# Designing an antibody against the charged surface of Hsp15

How does an antibody grip a surface on which acids and bases lie side by side? A charge placed to meet one residue may repel its neighbour, and each polar contact must repay the cost of displacing water. That is the problem posed by this site on the heat shock protein Hsp15 from Paracoccus.

Target: MSETAETLRLDKWLFFARFFKSRGVAAERIERGGIRLNGQPCRKPGRAIRPGDLIVISAFGHLRCIRVTALPERRGPASEARESYEILDDGAAQKSG

Starting antibody Fv: VH: DVQLQESGPSLVKPSQTLSLTCSVTGDSITSRRNSWIRKFPGNRLEYMGYVLSESRYKYNPSLKSRISITRDTSKNQYYLDLNSVTTEDTATYYCANLKKNYWGQGTLVTVSA VL: DIVLTQSPATLSVTPGNSVSLSCRASQSINYVLHWYQQKSHESPRLLIKYTSETISGIPSRFSGSGSGTDFTLSINSVETEDFGMYFCQQTLRIPYTFGGGTKLEIK

Structure prediction before any mutation:
Amino acid sequence: MSETAETLRLDKWLFFARFFKSRGVAAERIERGGIRLNGQPCRKPGRAIRPGDLIVISAFGHLRCIRVTALPERRGPASEARESYEILDDGAAQKSG
Amino acid sequence: DVQLQESGPSLVKPSQTLSLTCSVTGDSITSRRNSWIRKFPGNRLEYMGYVLSESRYKYNPSLKSRISITRDTSKNQYYLDLNSVTTEDTATYYCANLKKNYWGQGTLVTVSA
Amino acid sequence: DIVLTQSPATLSVTPGNSVSLSCRASQSINYVLHWYQQKSHESPRLLIKYTSETISGIPSRFSGSGSGTDFTLSINSVETEDFGMYFCQQTLRIPYTFGGGTKLEIK
Repeated sequence: MSETAETLRLDKWLFFARFFKSRGVAAERIERGGIRLNGQPCRKPGRAIRPGDLIVISAFGHLRCIRVTALPERRGPASEARESYEILDDGAAQKSG
Repeated sequence: DVQLQESGPSLVKPSQTLSLTCSVTGDSITSRRNSWIRKFPGNRLEYMGYVLSESRYKYNPSLKSRISITRDTSKNQYYLDLNSVTTEDTATYYCANLKKNYWGQGTLVTVSA
Repeated sequence: DIVLTQSPATLSVTPGNSVSLSCRASQSINYVLHWYQQKSHESPRLLIKYTSETISGIPSRFSGSGSGTDFTLSINSVETEDFGMYFCQQTLRIPYTFGGGTKLEIK
């Protein structure tokens, strides 16, 4: 029987999904207030993440809105990481070609 | 274009193992949550599980030790093995990638003496 | 397991009229609820993801709403090609589960 994790810590998720190069960098960025979770500022690296959660990452005027679609069990290659989220950037994601 | 195609026997006897293959073209199965779903008579759908790698997979607890989902990346195929089948396992079996919204056509498997 | 209960089981409608299909979850699934259409001898076709997000290639007459435990698929001005089965699905928690379906048929 496979075990099922229902949540994953925000700092781990950001690291496993390759948004930051280490869990420590992810945690530092969360604590500094650069991350929004479901529309609210989040400063807790241990905050539980679930599929469907919306994460906004703000850095130097660059805004990335992402939806969590899966909870990876480890940091894998980039192709695996991209399976764990969907980018919802307002300009590119909303415009039909 | 991505295509998923189920193959395997259409008739299996009770107590045997049901074995199906999903052949994928147009996309790599590597790093994907390669899934199996089945539809029973009466239109009930059941998610069976996925394989991501040899060490990373999730199965529906209702299927417990009866199910195995495996893959062969060199053939770009993944597989379903369901042990000790009964007539209650009669269903149409689909392979799918839910995130990318790809489904196979489905294959009916009947379990009958 | 999260049980999804769809109602009604069968819905008869004259083309041109609008309908709403209900999906109720046994516990909160936030908004992680998807709608599929399945016609005879076809695989499921994704109509709406994450409660209300549209899918490229799906007619705009399909829309979704709800949150938590109560969700609705709306079809404005039903067309003859819309008849078939409709299923909701949650992907918040493994095992993912589907509703029992609503059959949409011509009145």

Residues marked HC or LC belong to the binder's heavy or light chain, and all others to the target. Numbering is sequential along each chain rather than by an antibody scheme. Every structure and every effect on binding here comes from a model's predictions, not from measurement.

## 1. HC R32K and LC K49Q

Our first variant, HC R32K with LC K49Q, scores far below the starting design. Originally, HC Arg32 in CDR-H1 forms a salt bridge with Glu83, and framework LC Lys49 forms one with Glu86. Lysine shortens the first side chain, while glutamine neutralizes the second. The model cannot place this variant reliably, so we have no new contacts to read, and the start remains the running best.

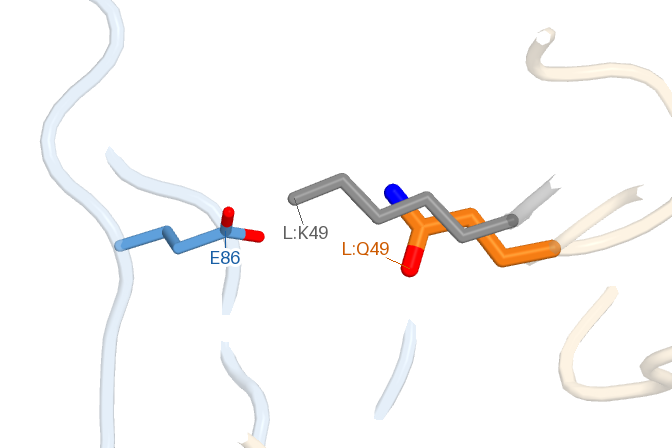
LC K49Q beside Glu86, with the old side chain in gray, the new one in orange and the target in blue. Throughout, dashed lines are the polar contacts of just the one model drawn; only those that persist from model to model count as bonds in the text.

## 2. HC Y59A and LC Y50R

Pairing HC Y59A with LC Y50R brings a large predicted loss. HC Tyr59 has no consistent target contact, but LC Tyr50 in CDR-L2 rests against Arg67. An arginine there would replace an aromatic partner with a like charge. Repulsion is plausible, though the variant's pose is too uncertain to show it.

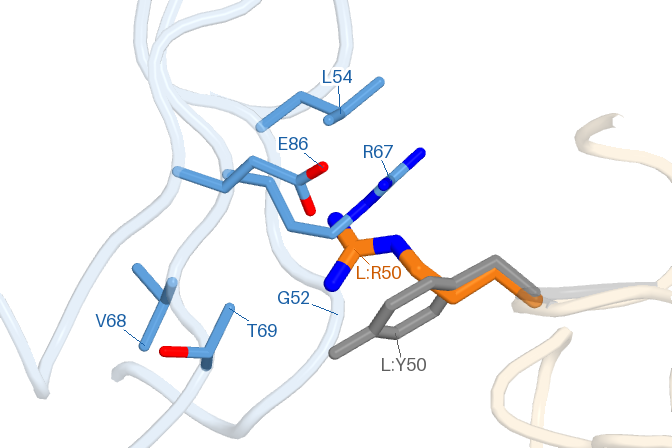
LC Y50R near Arg67 and Glu86, with the variant overlaid on the earlier pose.

## 3. HC R56S and LC N30R

HC R56S together with LC N30R is expected to enhance affinity. In CDR-H2, HC Arg56 bridges to Glu80 but also presses against positive Arg74; serine hydrogen-bonds to Glu73 instead. In CDR-L1, LC Asn30 only grazes Asp53, whereas arginine forms a salt bridge with it, at the price of lying against Arg50. The binder also shifts position. Either relieved repulsion or the new bridge could explain the gain, and both mutations enter the running best.

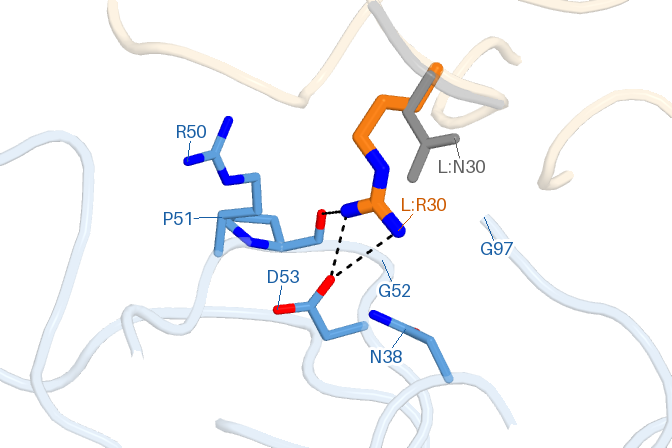
LC N30R beside Arg50, Pro51, Gly52 and Asp53.

## 4. HC R33T and LC-independent HC K58T

With HC R33T and HC K58T, the design ranks much lower. HC Arg33 lightly touches Ala70, Pro72, Glu83 and Ser84; the threonine replacing it bonds to Glu83 through its backbone. HC Thr58 loses lysine's salt bridge to Glu73, and as the binder moves, HC Ser56 releases Glu73 too. Removing positive charge from this acidic region probably costs more than new backbone bonds return.

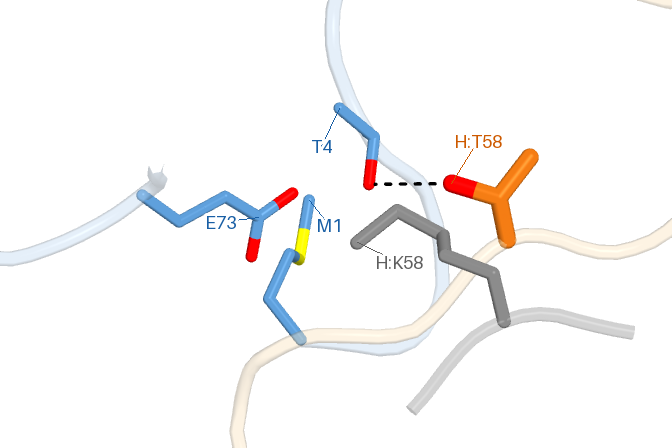
HC K58T near Glu73, Met1 and Thr4.

## 5. HC Y50P and HC S56K

Combining HC Y50P and HC S56K is expected to reduce affinity. HC Tyr50 brushes Glu73 and HC Ser56 hydrogen-bonds to it, but neither replacement keeps a stable contact. In the altered pose, HC Ser31 trades Ser79 for Glu83, and HC Arg32 approaches positive Arg74. A long cation may suit position 56 poorly, although proline could also distort the start of CDR-H2.

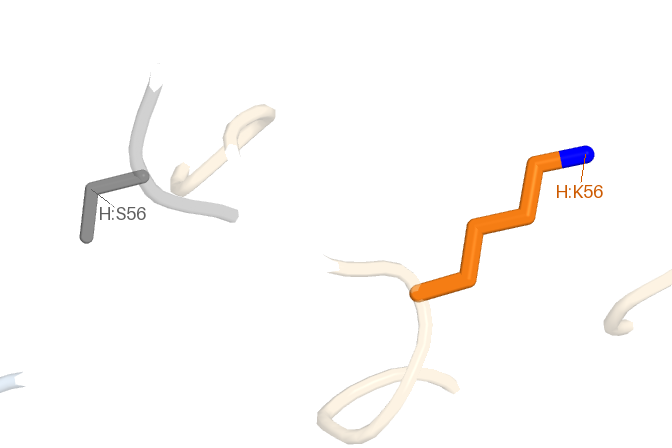
HC S56K, with the previous binder overlaid on the new pose and no target residue close enough to draw.

## 6. HC R32K

On its own, HC R32K scores about level with the running best. Arginine's salt bridge and packing with Glu83 dwindle to a light touch, and the HC Ser56 bond to Glu73 disappears. The contacts do not explain this tolerance. It casts suspicion on LC K49Q in our first variant, although the background has since changed. We keep HC Arg32.

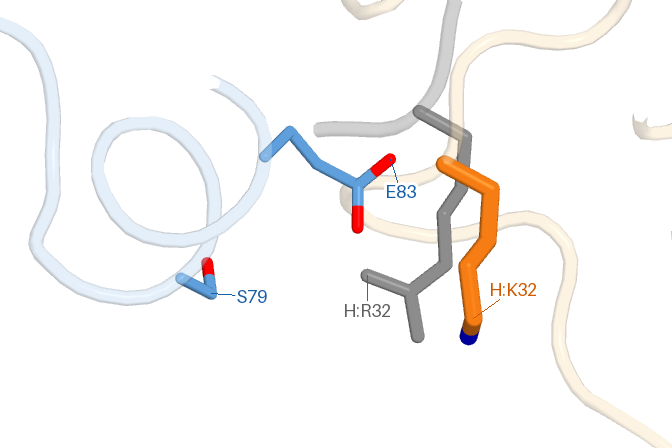
HC R32K near Ser79 and Glu83.

## 7. LC Y31N and LC T91L

A steep predicted loss follows LC Y31N with LC T91L. LC Tyr31 lies against Gly52 and hydrogen-bonds to its backbone, while the shorter asparagine scarcely reaches it. At LC position 91, both threonine and leucine just skim Pro51. Glycine leaves backbone exposed for a ring to cover, so losing tyrosine is the likelier cause, though leucine might crowd CDR-L3.

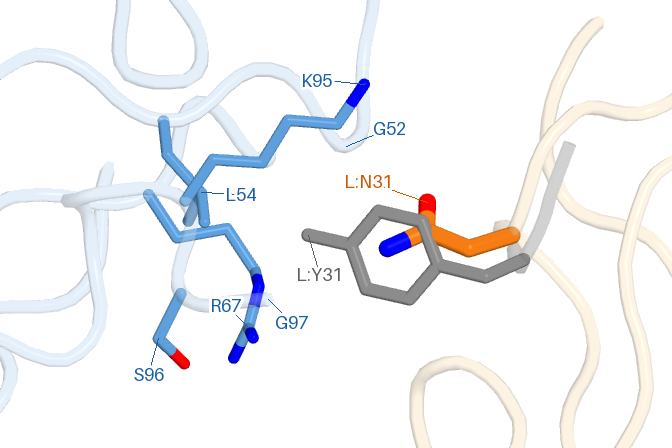
LC Y31N near Gly52, Leu54 and Arg67.

## 8. HC S55I and LC Y50G

The variant carrying HC S55I and LC Y50G ranks far lower. Isoleucine puts a nonpolar branch where HC Ser55 grazes Arg74, and glycine removes the ring that meets Arg67. No dependable pose emerges. That also happened when LC Tyr50 became arginine, suggesting that the ring matters, although each replacement has a companion mutation.

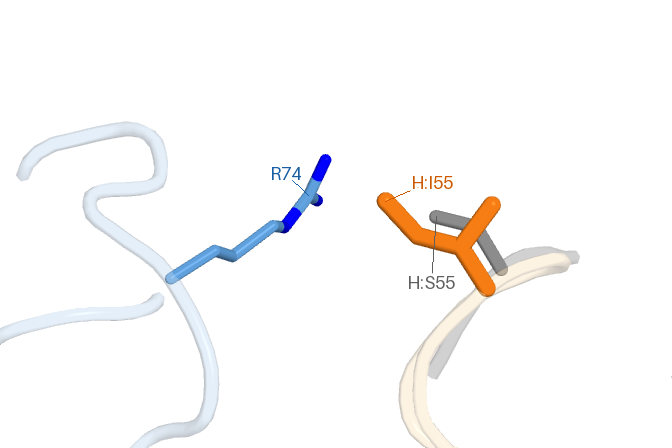
HC S55I near Arg74, with the variant overlaid on the earlier pose.

## 9. HC K100R

The single mutation HC K100R yields a predicted gain. In CDR-H3, lysine makes only marginal contact with Glu83, whereas arginine forms a salt bridge. The charge is unchanged, so the benefit probably comes from the guanidinium group's longer reach and its fit to a carboxylate. HC Arg100 joins the running best.

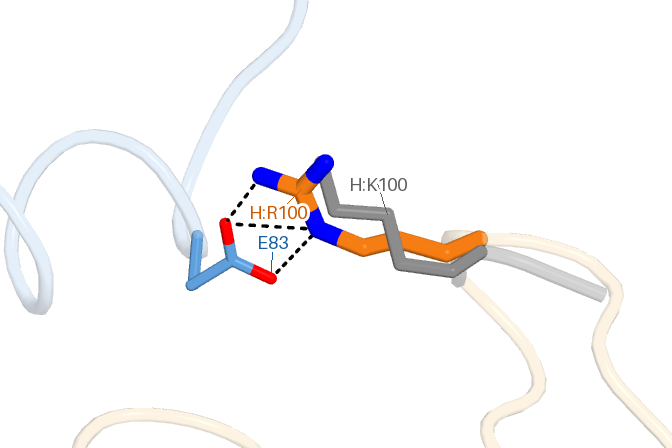
HC K100R beside Glu83.

## 10. HC S31R and LC S52E

Next, HC S31R with LC S52E scores well below the running best. HC Ser31 hydrogen-bonds to Ser79 and nestles against it and Glu80. Arginine retains only the packing with Ser79, and neighbouring HC Arg32 stops packing against Glu83. LC position 52 has no lasting contact before or after. Bulk at HC position 31 may be the trouble, but the added negative charge could contribute.

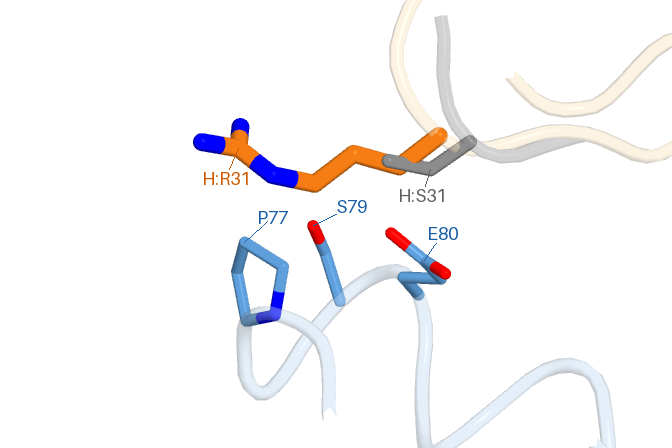
HC S31R near Pro77, Ser79 and Glu80.

## 11. HC S31K and HC R32N

HC S31K plus HC R32N is expected to reduce affinity sharply. Like arginine, HC Lys31 packs against Ser79 without serine's hydrogen bond, while neutral HC Asn32 gives up the Glu83 salt bridge. The binder moves, gaining a bond from HC Ser55 to Arg74 but losing one from LC Tyr31 to Arg67. Again, a long side chain appears awkward at HC position 31, even with Glu80 nearby.

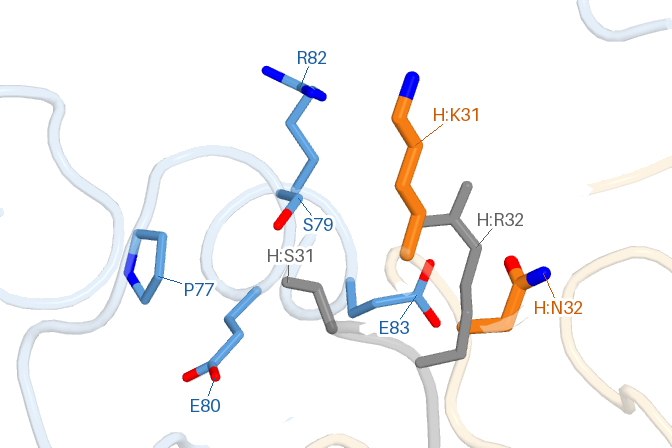
HC S31K and HC R32N near Ser79, Glu80 and Glu83.

## 12. HC R32H and HC R33L

For HC R32H with HC R33L, the predicted loss is large. Histidine, shorter than arginine and mostly neutral, hardly touches Glu83. HC Leu33 packs against that glutamate and bonds to it through its backbone, but the pose changes and HC Ser31 leaves Ser79 and Glu80. Nonpolar packing seems a poor substitute for positive charge beside this helix.

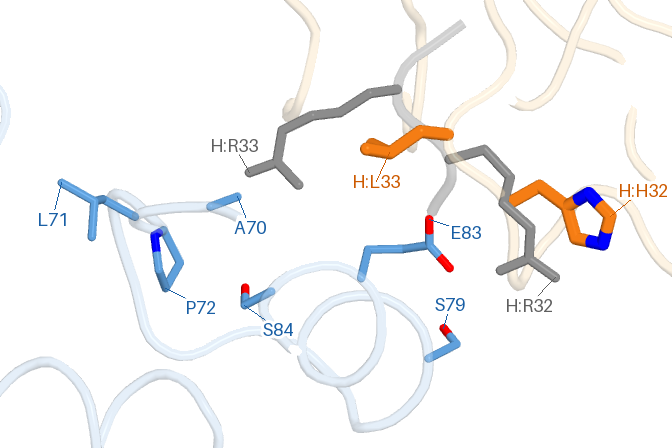
HC R32H and HC R33L near Ala70, Pro72, Glu83 and Ser84.

## 13. HC R33I and HC L52G

Introducing HC R33I and HC L52G ranks the design far lower. Isoleucine retains faint contact with Ala70 and Glu83 but no longer reaches Leu71, Pro72 or Ser84. Glycine removes HC Leu52's packing against Glu80, although HC Ser53 gains a hydrogen bond there. Every variant lacking HC Arg33 scores poorly, hinting that its charge matters despite its light contacts, but none changes it alone.

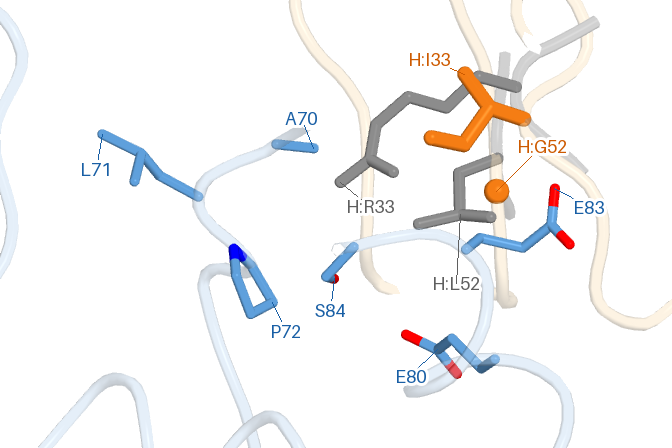
HC R33I and HC L52G near Ala70, Pro72, Glu80 and Glu83.

## 14. HC S31G and LC L92A

HC S31G with LC L92A scores above the running best. Glycine surrenders the Ser79 hydrogen bond and only skims Ser79, Glu80 and Glu83. LC Ala92 grazes Pro51 as leucine did, and LC Arg93 now sits near positive Arg50. These contacts offer no explanation for a gain. Perhaps smaller residues let the loops settle more easily, which would fit the losses with arginine and lysine at HC position 31. Both mutations are carried forward.

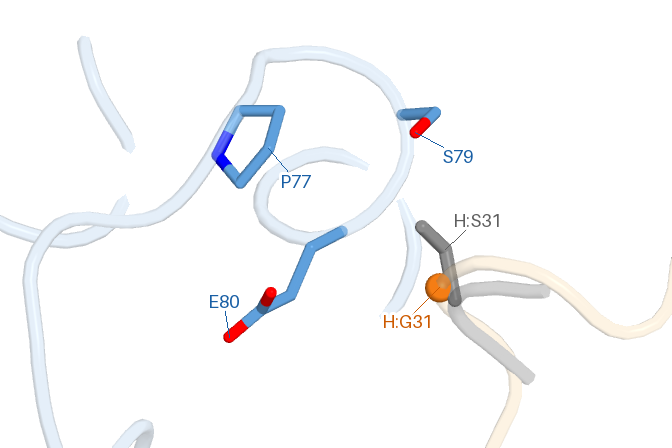
HC S31G near Pro77, Ser79 and Glu80.

## 15. LC T91S

LC T91S leaves predicted affinity essentially unchanged. Serine brushes Pro51 just as threonine does, while LC Arg93 moves away from Arg50 and packs against Glu6. Threonine's methyl group apparently contributes little, and the running best keeps LC Thr91.

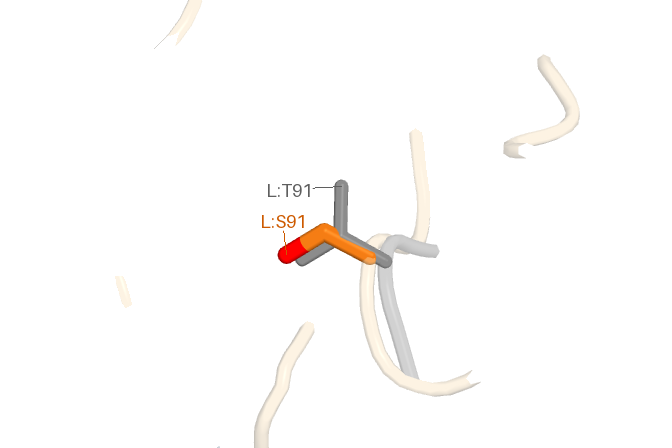
LC T91S, with no target residue close enough to draw.

## What the target wants

The best design is variant 14, carrying HC S31G, R56S and K100R with LC N30R and L92A. It ranks far above the start, and its interface is modelled with confidence.

Final design: VH: DVQLQESGPSLVKPSQTLSLTCSVTGDSITGRRNSWIRKFPGNRLEYMGYVLSESSYKYNPSLKSRISITRDTSKNQYYLDLNSVTTEDTATYYCANLKRNYWGQGTLVTVSA VL: DIVLTQSPATLSVTPGNSVSLSCRASQSIRYVLHWYQQKSHESPRLLIKYTSETISGIPSRFSGSGSGTDFTLSINSVETEDFGMYFCQQTARIPYTFGGGTKLEIK

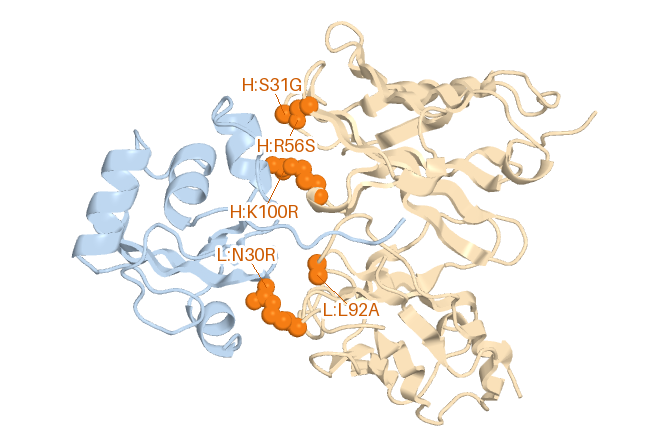
The final complex, with the target in pale blue, the binder in pale orange and side chains that differ from the start as orange spheres.

The predictions favor positive side chains that reach individual acids: HC Arg100 and HC Arg32 at Glu83, HC Lys58 at Glu73, LC Arg30 at Asp53 and LC Lys49 at Glu86. Of the retained mutations, only HC K100R shows its benefit in isolation. Lysine is tolerated at HC position 32, and HC Arg33 seems worth keeping. HC Lys99 bonds to the backbone of Arg82 and Tyr85, while LC Glu53 supplies the opposite charge for Arg67.

Between these charges, the model prefers to retain packing groups: LC Tyr31 over Gly52, LC Tyr50 against Arg67 and HC Leu52 against Glu80. It favors small residues at HC positions 31 and 56 and accepts them at LC positions 91 and 92. On this evidence, mostly from paired mutations, avoid removing those tyrosine rings, neutralizing the cations that face acids, or putting long cations at HC positions 31 and 56.